The binder covers a surface of the ribonuclease P protein component from the Parcubacteria group, where strands lie between helices and loops and aromatic side chains mix with basic ones. The binder is a 63-residue minibinder. Nothing here is measured, so every structure and every effect on binding is a computational prediction.

Target sequence: MLPKQYRLTKDRDFKFIFRKGRNCFKGEFGIKFLKNNLDVSRFGFVVSNKIAKKANKRNLIKRRLREIIRKNLSNIEVGLDVMIMARLEIKKLNFFELKEKLERTLWQIRILN

Starting binder: SEEEKKRVANHFRYLYFVKGKSVKEIVEYFEKRNPKKAEILKKILEENKGLSDEEISGKMFEY

Computed backbone of the complex, before any changes:
Amino acid sequence: MLPKQYRLTKDRDFKFIFRKGRNCFKGEFGIKFLKNNLDVSRFGFVVSNKIAKKANKRNLIKRRLREIIRKNLSNIEVGLDVMIMARLEIKKLNFFELKEKLERTLWQIRILN
Amino acid sequence: SEEEKKRVANHFRYLYFVKGKSVKEIVEYFEKRNPKKAEILKKILEENKGLSDEEISGKMFEY
């Protein structure tokens, strides 16, 4: 799983990214990000009840997104706080499709190299 | 103005993605708290008439 040092967990950090972060929209994801002052990047995942009404299904989606990030950590820019918001289109994606779409999105915005 | 649209879009994204509100609920939220933001949001919605809530949410990243 994605280690805790790479997770955004504090509500204050979430709110700050929403206020100040740069925007990127790429189909299946909304992404906001900004530079932090750390030697690692941190990731938050938003999956609302609009995507899945059951909590276990929302948690499954979050686990998949975390695993994709974990597998790419060595190629991800350091020093960023990144919020990844799932959009409705992700509901129809299997894991491979989800991985390809997220990786492509992060590459296009220069977070993944 | 463009700055006001950016502020409305930013607030909309929080209410939509984090709080899970519908577009209708966000309009009502602004009407109660900030009629100027509500007016700006309604203009954006009129410019994008016929779009679903999800499509509108995507538009909010363009500001």

Each step makes a pair of changes to the incumbent, the best binder so far. The starting binder has no reliable modelled position on the target, so its residues cannot be assigned contacts.

## Step 1: F17Y and F61I

F17Y adds a hydroxyl in the binder's first helix, and F61I replaces a ring with a branched chain in its fourth. With both applied, predicted binding is roughly maintained. The variant's position is also uncertain, and the starting binder remains the incumbent.

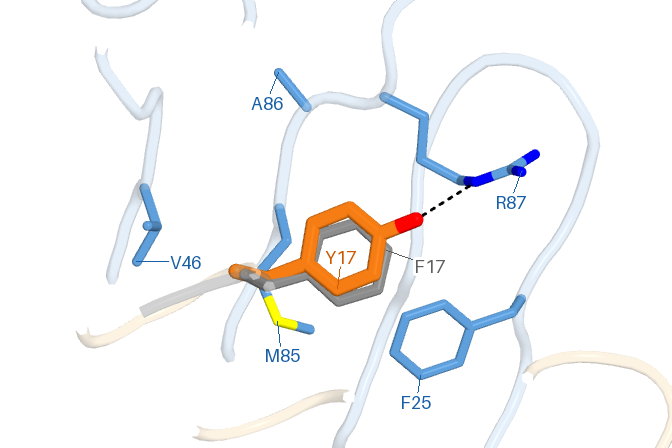
F17Y near target Met85 and Arg87, with the old side chain gray, the new one orange and target residues blue. Here and below, any dashes link polar atoms that lie close in one sampled model; the text counts only contacts that most of the models share.

## Step 2: Y16A and V18T

In the first helix, Y16A removes an aromatic ring and V18T makes a small hydrophobic side chain polar. In silico, affinity declines relative to the incumbent, and the pair is dropped. Lost hydrophobic surface may matter, but there is no dependable pose to check.

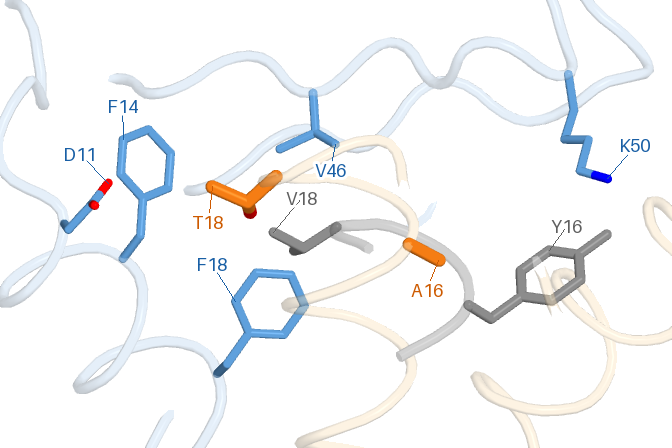
Y16A and V18T with target Phe14, Phe18 and Lys50.

## Step 3: E54Q and E55Y

Neighboring glutamates in the fourth helix become an amide and an aromatic residue. The computed affinity trails the incumbent's, so neither is kept. Losing negative charge could be costly against a basic target, though the variant's placement is unresolved.

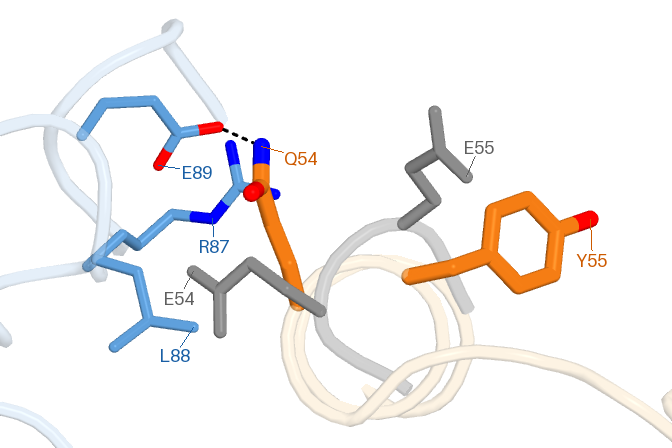
E54Q and E55Y with target Arg87, Leu88 and Glu89.

## Step 4: G20L and E55Q

G20L puts a hydrophobic side chain on the loop after the first helix, while E55Q neutralizes an acid in the fourth. If these are made, binding is expected to be poorer. The pair is discarded, with no trustworthy contacts to explain the result.

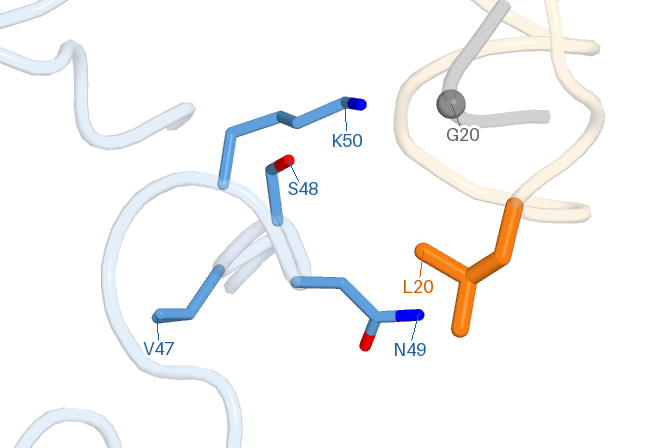
G20L with target Ser48, Asn49 and Lys50.

## Step 5: Y14F and F61Y

Y14F takes a hydroxyl from the first helix, and F61Y adds one to the fourth. With these applied, modelled binding is reduced even though both rings survive. No clear pose shows which change matters, and the incumbent stays.

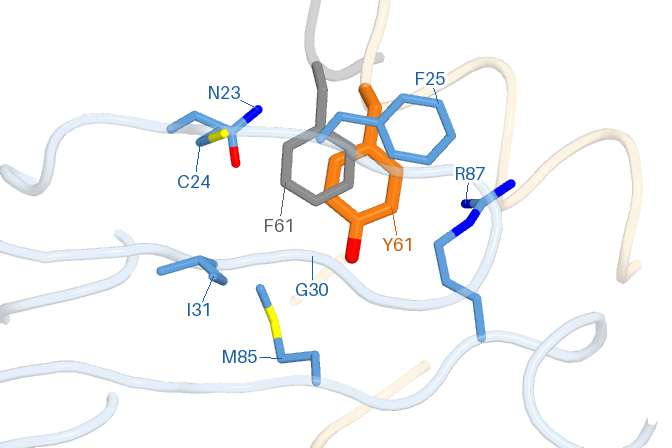
F61Y with target Asn23, Phe25, Gly30 and Met85.

## Step 6: E54D and S57D

In the fourth helix, E54D shortens an acid and S57D adds another. In silico, affinity falls below the incumbent's, and the variant, still lacking a settled position, is set aside. Extra negative charge is evidently not enough, even on a basic target.

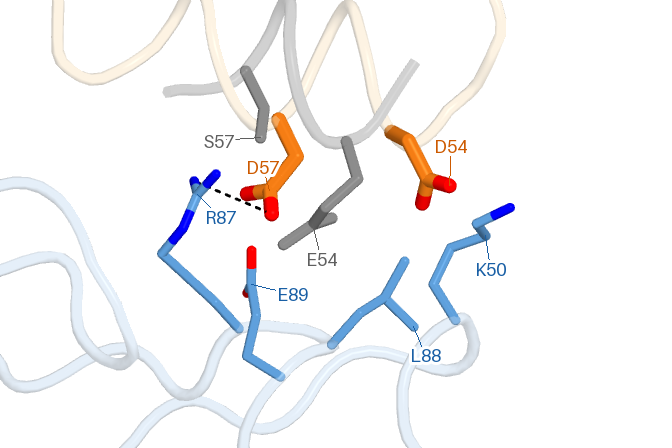
E54D and S57D with target Lys50, Arg87 and Leu88.

## Step 7: N10E and Y16W

The first helix gains an acid through N10E and a larger ring through Y16W. The predicted affinity they confer trails the incumbent's. Neither is retained, and the docking is too uncertain to suggest a cause.

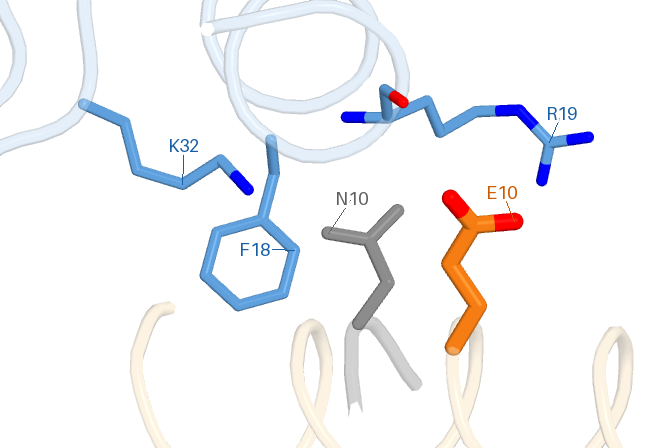
N10E with target Phe18, Arg19 and Lys32.

## Step 8: Y16W and E54A

Y16W now comes with E54A, which trims a fourth-helix glutamate to a methyl group. If both are made, the model expects poorer binding, so the incumbent stands. The variant has no firm pose. Tryptophan is common to this step and the last, but is never tested alone.

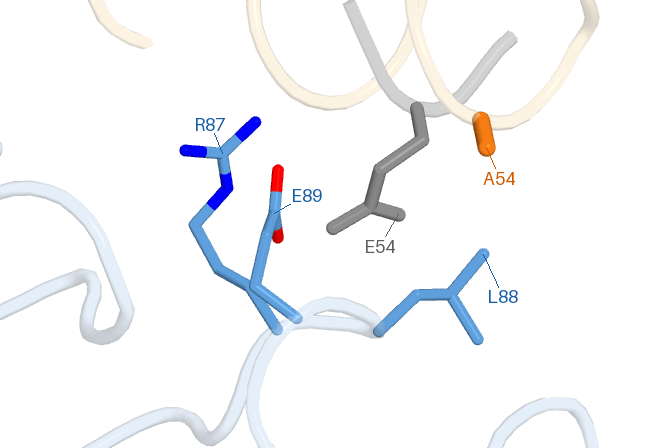
E54A with target Arg87, Leu88 and Glu89.

## Step 9: K21F and S57P

K21F makes a loop lysine aromatic, and S57P puts proline in the fourth helix. With these applied, predicted binding is reduced, and both are dropped. Proline may disturb the helix, though no reliable complex supports that inference.

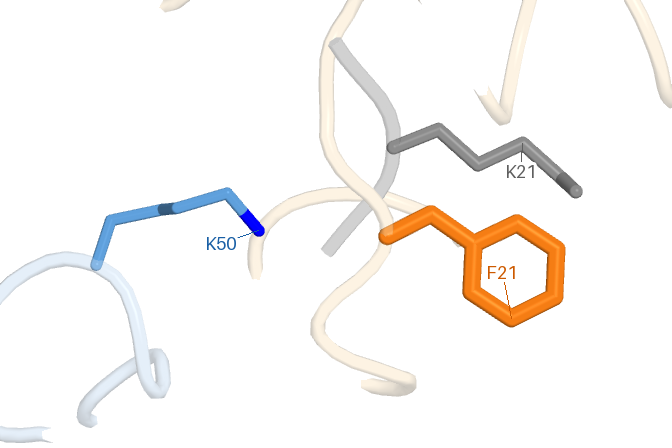
K21F with target Lys50.

## Step 10: K21E and E54K

These changes reverse charges in opposite directions, in the loop and the fourth helix. In silico, affinity declines, and the incumbent is kept. The pose remains doubtful, but the unchanged net charge suggests that the location of charges matters.

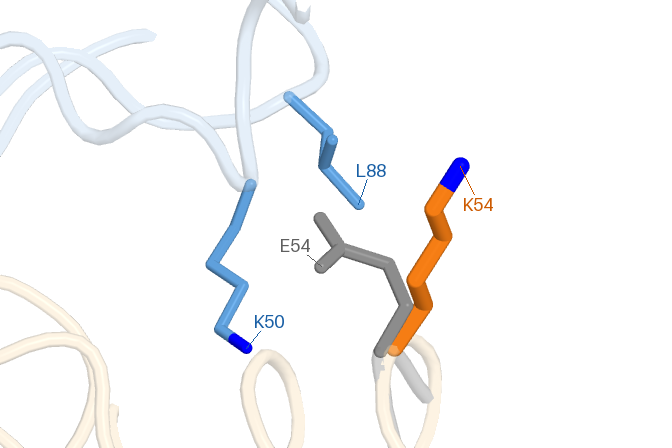
E54K with target Lys50 and Leu88, the old binder laid onto the new pose.

## Step 11: Y14H and F61E

Y14H gives the first helix a smaller, more polar ring, and F61E makes a fourth-helix aromatic acidic. Their computed affinity trails the incumbent's, so they go no further. Reduced hydrophobic surface is a possible cause, with no credible pose to confirm it.

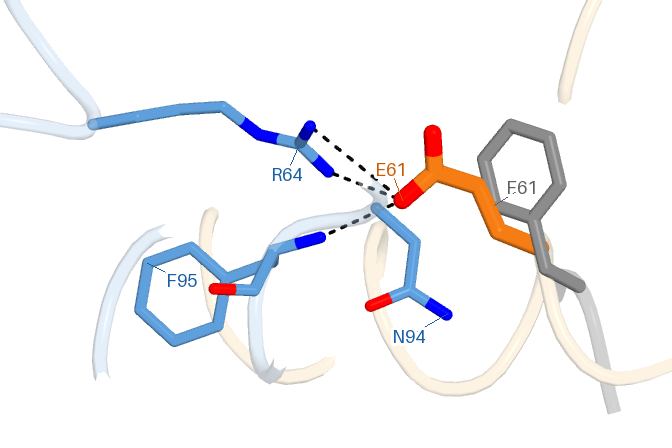
F61E with target Arg64, Asn94 and Phe95, the old binder laid onto the new pose.

## Step 12: N10W and F61L

N10W adds a bulky ring to the first helix, while F61L leaves position 61 hydrophobic but no longer aromatic. If both are made, binding is predicted to be poorer. The uncertain placement offers no explanation, and the starting binder carries on.

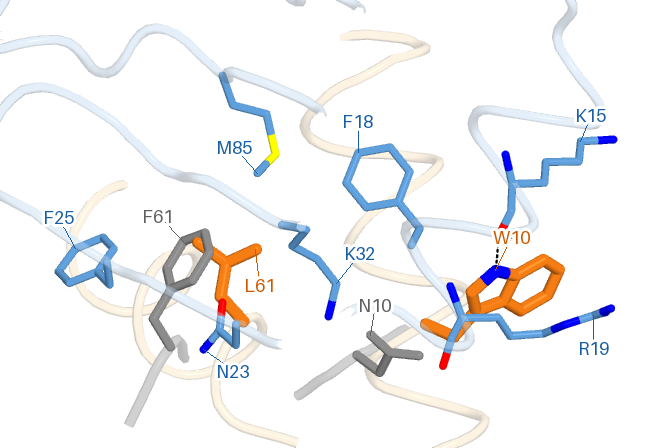
N10W and F61L with target Phe18, Arg19, Phe25 and Met85.

## Step 13: F17Y and G20D

F17Y returns in the first helix, this time with G20D, which puts a short acid in the following loop. Neither Phe17 nor Gly20 has assignable contacts. With both applied, predicted binding is enhanced, and this variant becomes the incumbent.

The binder now has a well-defined pose. Its Tyr17 rests against target Met85 and Arg87 and hydrogen bonds to the arginine. Its Asp20 lies against target Ser48 and Asn49, hydrogen bonds to the Asn49 backbone and forms a salt bridge with Lys50. These polar contacts plausibly fix the binder's orientation. F17Y brought no gain alongside F61I, which hints that Asp20 matters, but neither change is isolated.

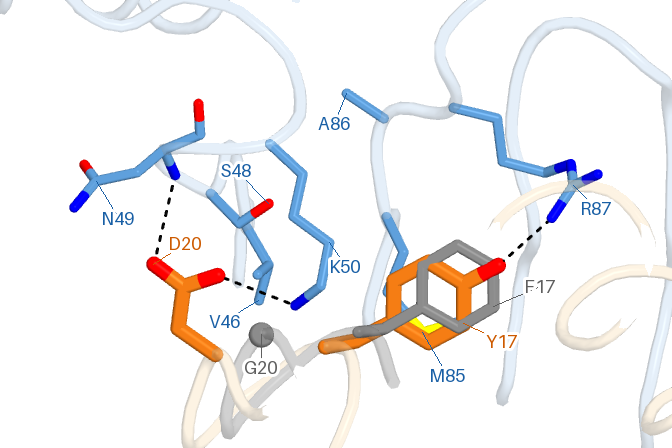
F17Y and G20D with target Ser48, Asn49, Lys50, Met85 and Arg87.

## Step 14: N10D and R13L

Both changes fall in the first helix. Binder Asn10 hydrogen bonds to the backbone of target Arg19, while binder Arg13 leans on target Phe18 and sits close to the like charge of Lys32. In silico, affinity improves greatly over the incumbent, and both changes are carried forward.

Asp10 trades the backbone hydrogen bond for a salt bridge with target Lys32, and Leu13 keeps the Phe18 contact without a positive charge. Together they probably turn repulsion around Lys32 into attraction, although binder Lys6 now comes near that lysine. Their shares cannot be separated. An acid at position 10 is no guarantee, since glutamate paired with Y16W lowered predicted affinity in the starting binder.

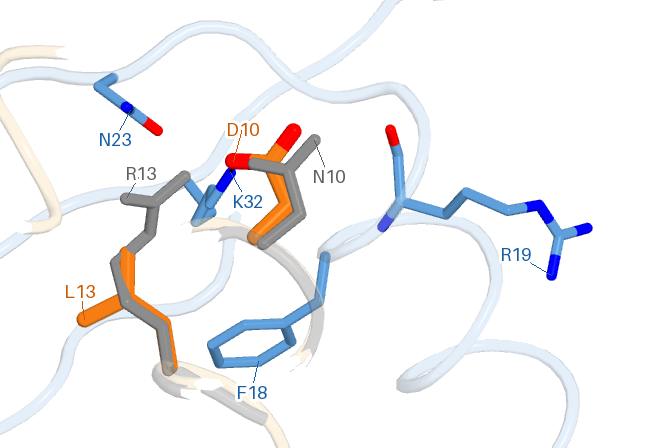
N10D and R13L with target Phe18, Arg19 and Lys32.

## Step 15: D10M and D20E

D10M replaces the first-helix acid that pairs with target Lys32. D20E lengthens the loop acid that touches target Ser48, hydrogen bonds to Asn49 and pairs with Lys50. The predicted affinity falls far short of the incumbent's, and both aspartates stay.

Met10 only grazes target Phe18, Arg19, Gly21 and Lys32. Glu20 still touches Ser48 and makes a backbone hydrogen bond with Lys50, but loses the salt bridge and the bonds to Asn49. The longer acid seems to fit this site poorly. Binder Lys6 no longer lies near Lys32, but any relief is apparently outweighed by the lost polar contacts.

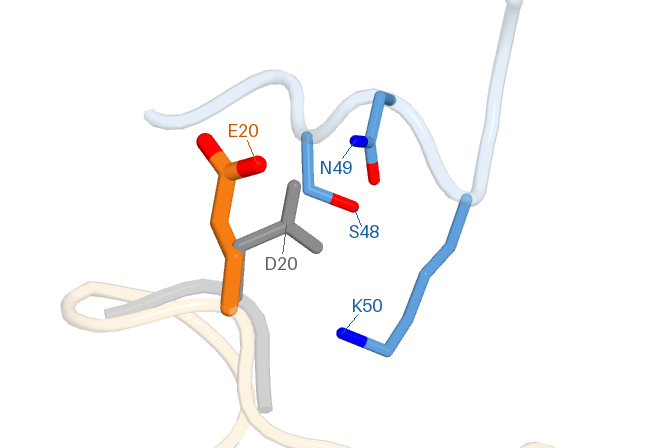
D20E with target Ser48, Asn49 and Lys50.

## Step 16: D10V and Y17F

In the first helix, D10V replaces the partner of target Lys32 with a small hydrophobic residue. Y17F removes the hydroxyl from the ring that lies on target Met85 and Arg87 and hydrogen bonds to the latter. If both are made, binding is expected to be much poorer, so the incumbent holds.

Val10 merely brushes target Phe18, Arg19 and Lys32, while Phe17 keeps the packing without the hydrogen bond. Binder Glu54 gains packing against Arg87 and Lys6 is no longer close to Lys32, evidently without compensating. This step and the last both remove Asp10, which points to its salt bridge, though the accompanying changes may contribute.

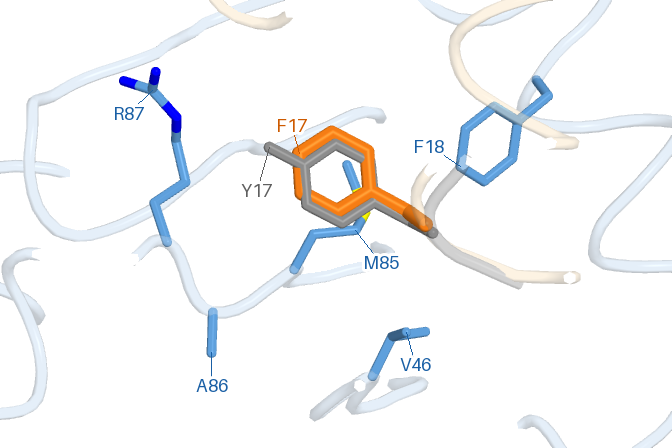
Y17F with target Met85, Ala86 and Arg87.

## Step 17: K6L and E54R

K6L neutralizes the first-helix lysine near target Lys32. E54R reverses the charge of a fourth-helix glutamate that forms a salt bridge with target Arg87, touches Leu88 and makes backbone-mediated hydrogen bonds with both. With these applied, modelled binding is reduced, and neither is kept.

Leu6 makes no lasting contact with the target. Arg54 still touches Leu88 and finds a salt bridge with target Glu89, but loses the hydrogen bonds and puts positive charge beside Arg87. That exchange probably costs more than removing Lys6 saves.

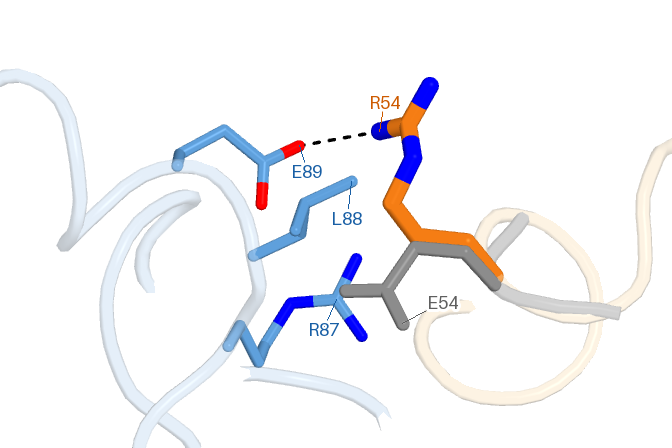
E54R with target Arg87, Leu88 and Glu89.

## What the target wants

The best design is that of step 14, carrying N10D, R13L, F17Y and G20D, with a confidently modelled interface and far better predicted binding than the start.

Final binder: SEEEKKRVADHFLYLYYVKDKSVKEIVEYFEKRNPKKAEILKKILEENKGLSDEEISGKMFEY

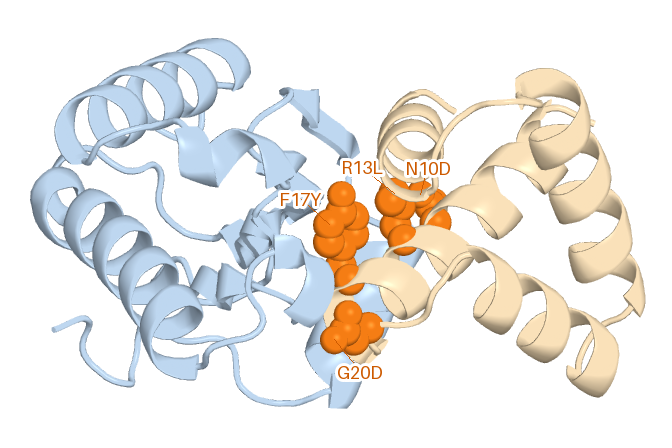
The final complex, with the target pale blue, the binder pale orange and side chains that differ from the start as orange spheres.

The predictions favor acids placed against specific basic residues: binder Asp10 at target Lys32, Asp20 at Asn49 and Lys50, and Glu54 at Arg87. They also favor tyrosine at position 17, which can both pack against and hydrogen bond to Arg87, and an uncharged hydrophobic residue at 13 against target Phe18.

Unchanged residues complete the modelled interface. Binder Tyr14 covers target Asp11, Phe14, Lys15 and Phe18, Val18 also meets Phe18, and Tyr16 lies along Lys50. Binder Phe61 sits over target Asn23, Phe25, Gly30 and Met85, while Lys19 pairs with Asp11 and Ser57 hydrogen bonds to Arg87.

The predictions argue against hydrophobic residues at position 10, a longer acid or leucine at 20, positive charge at 13 or 54, and acids added without regard to geometry. Since every change comes paired, these preferences for individual positions remain inferences.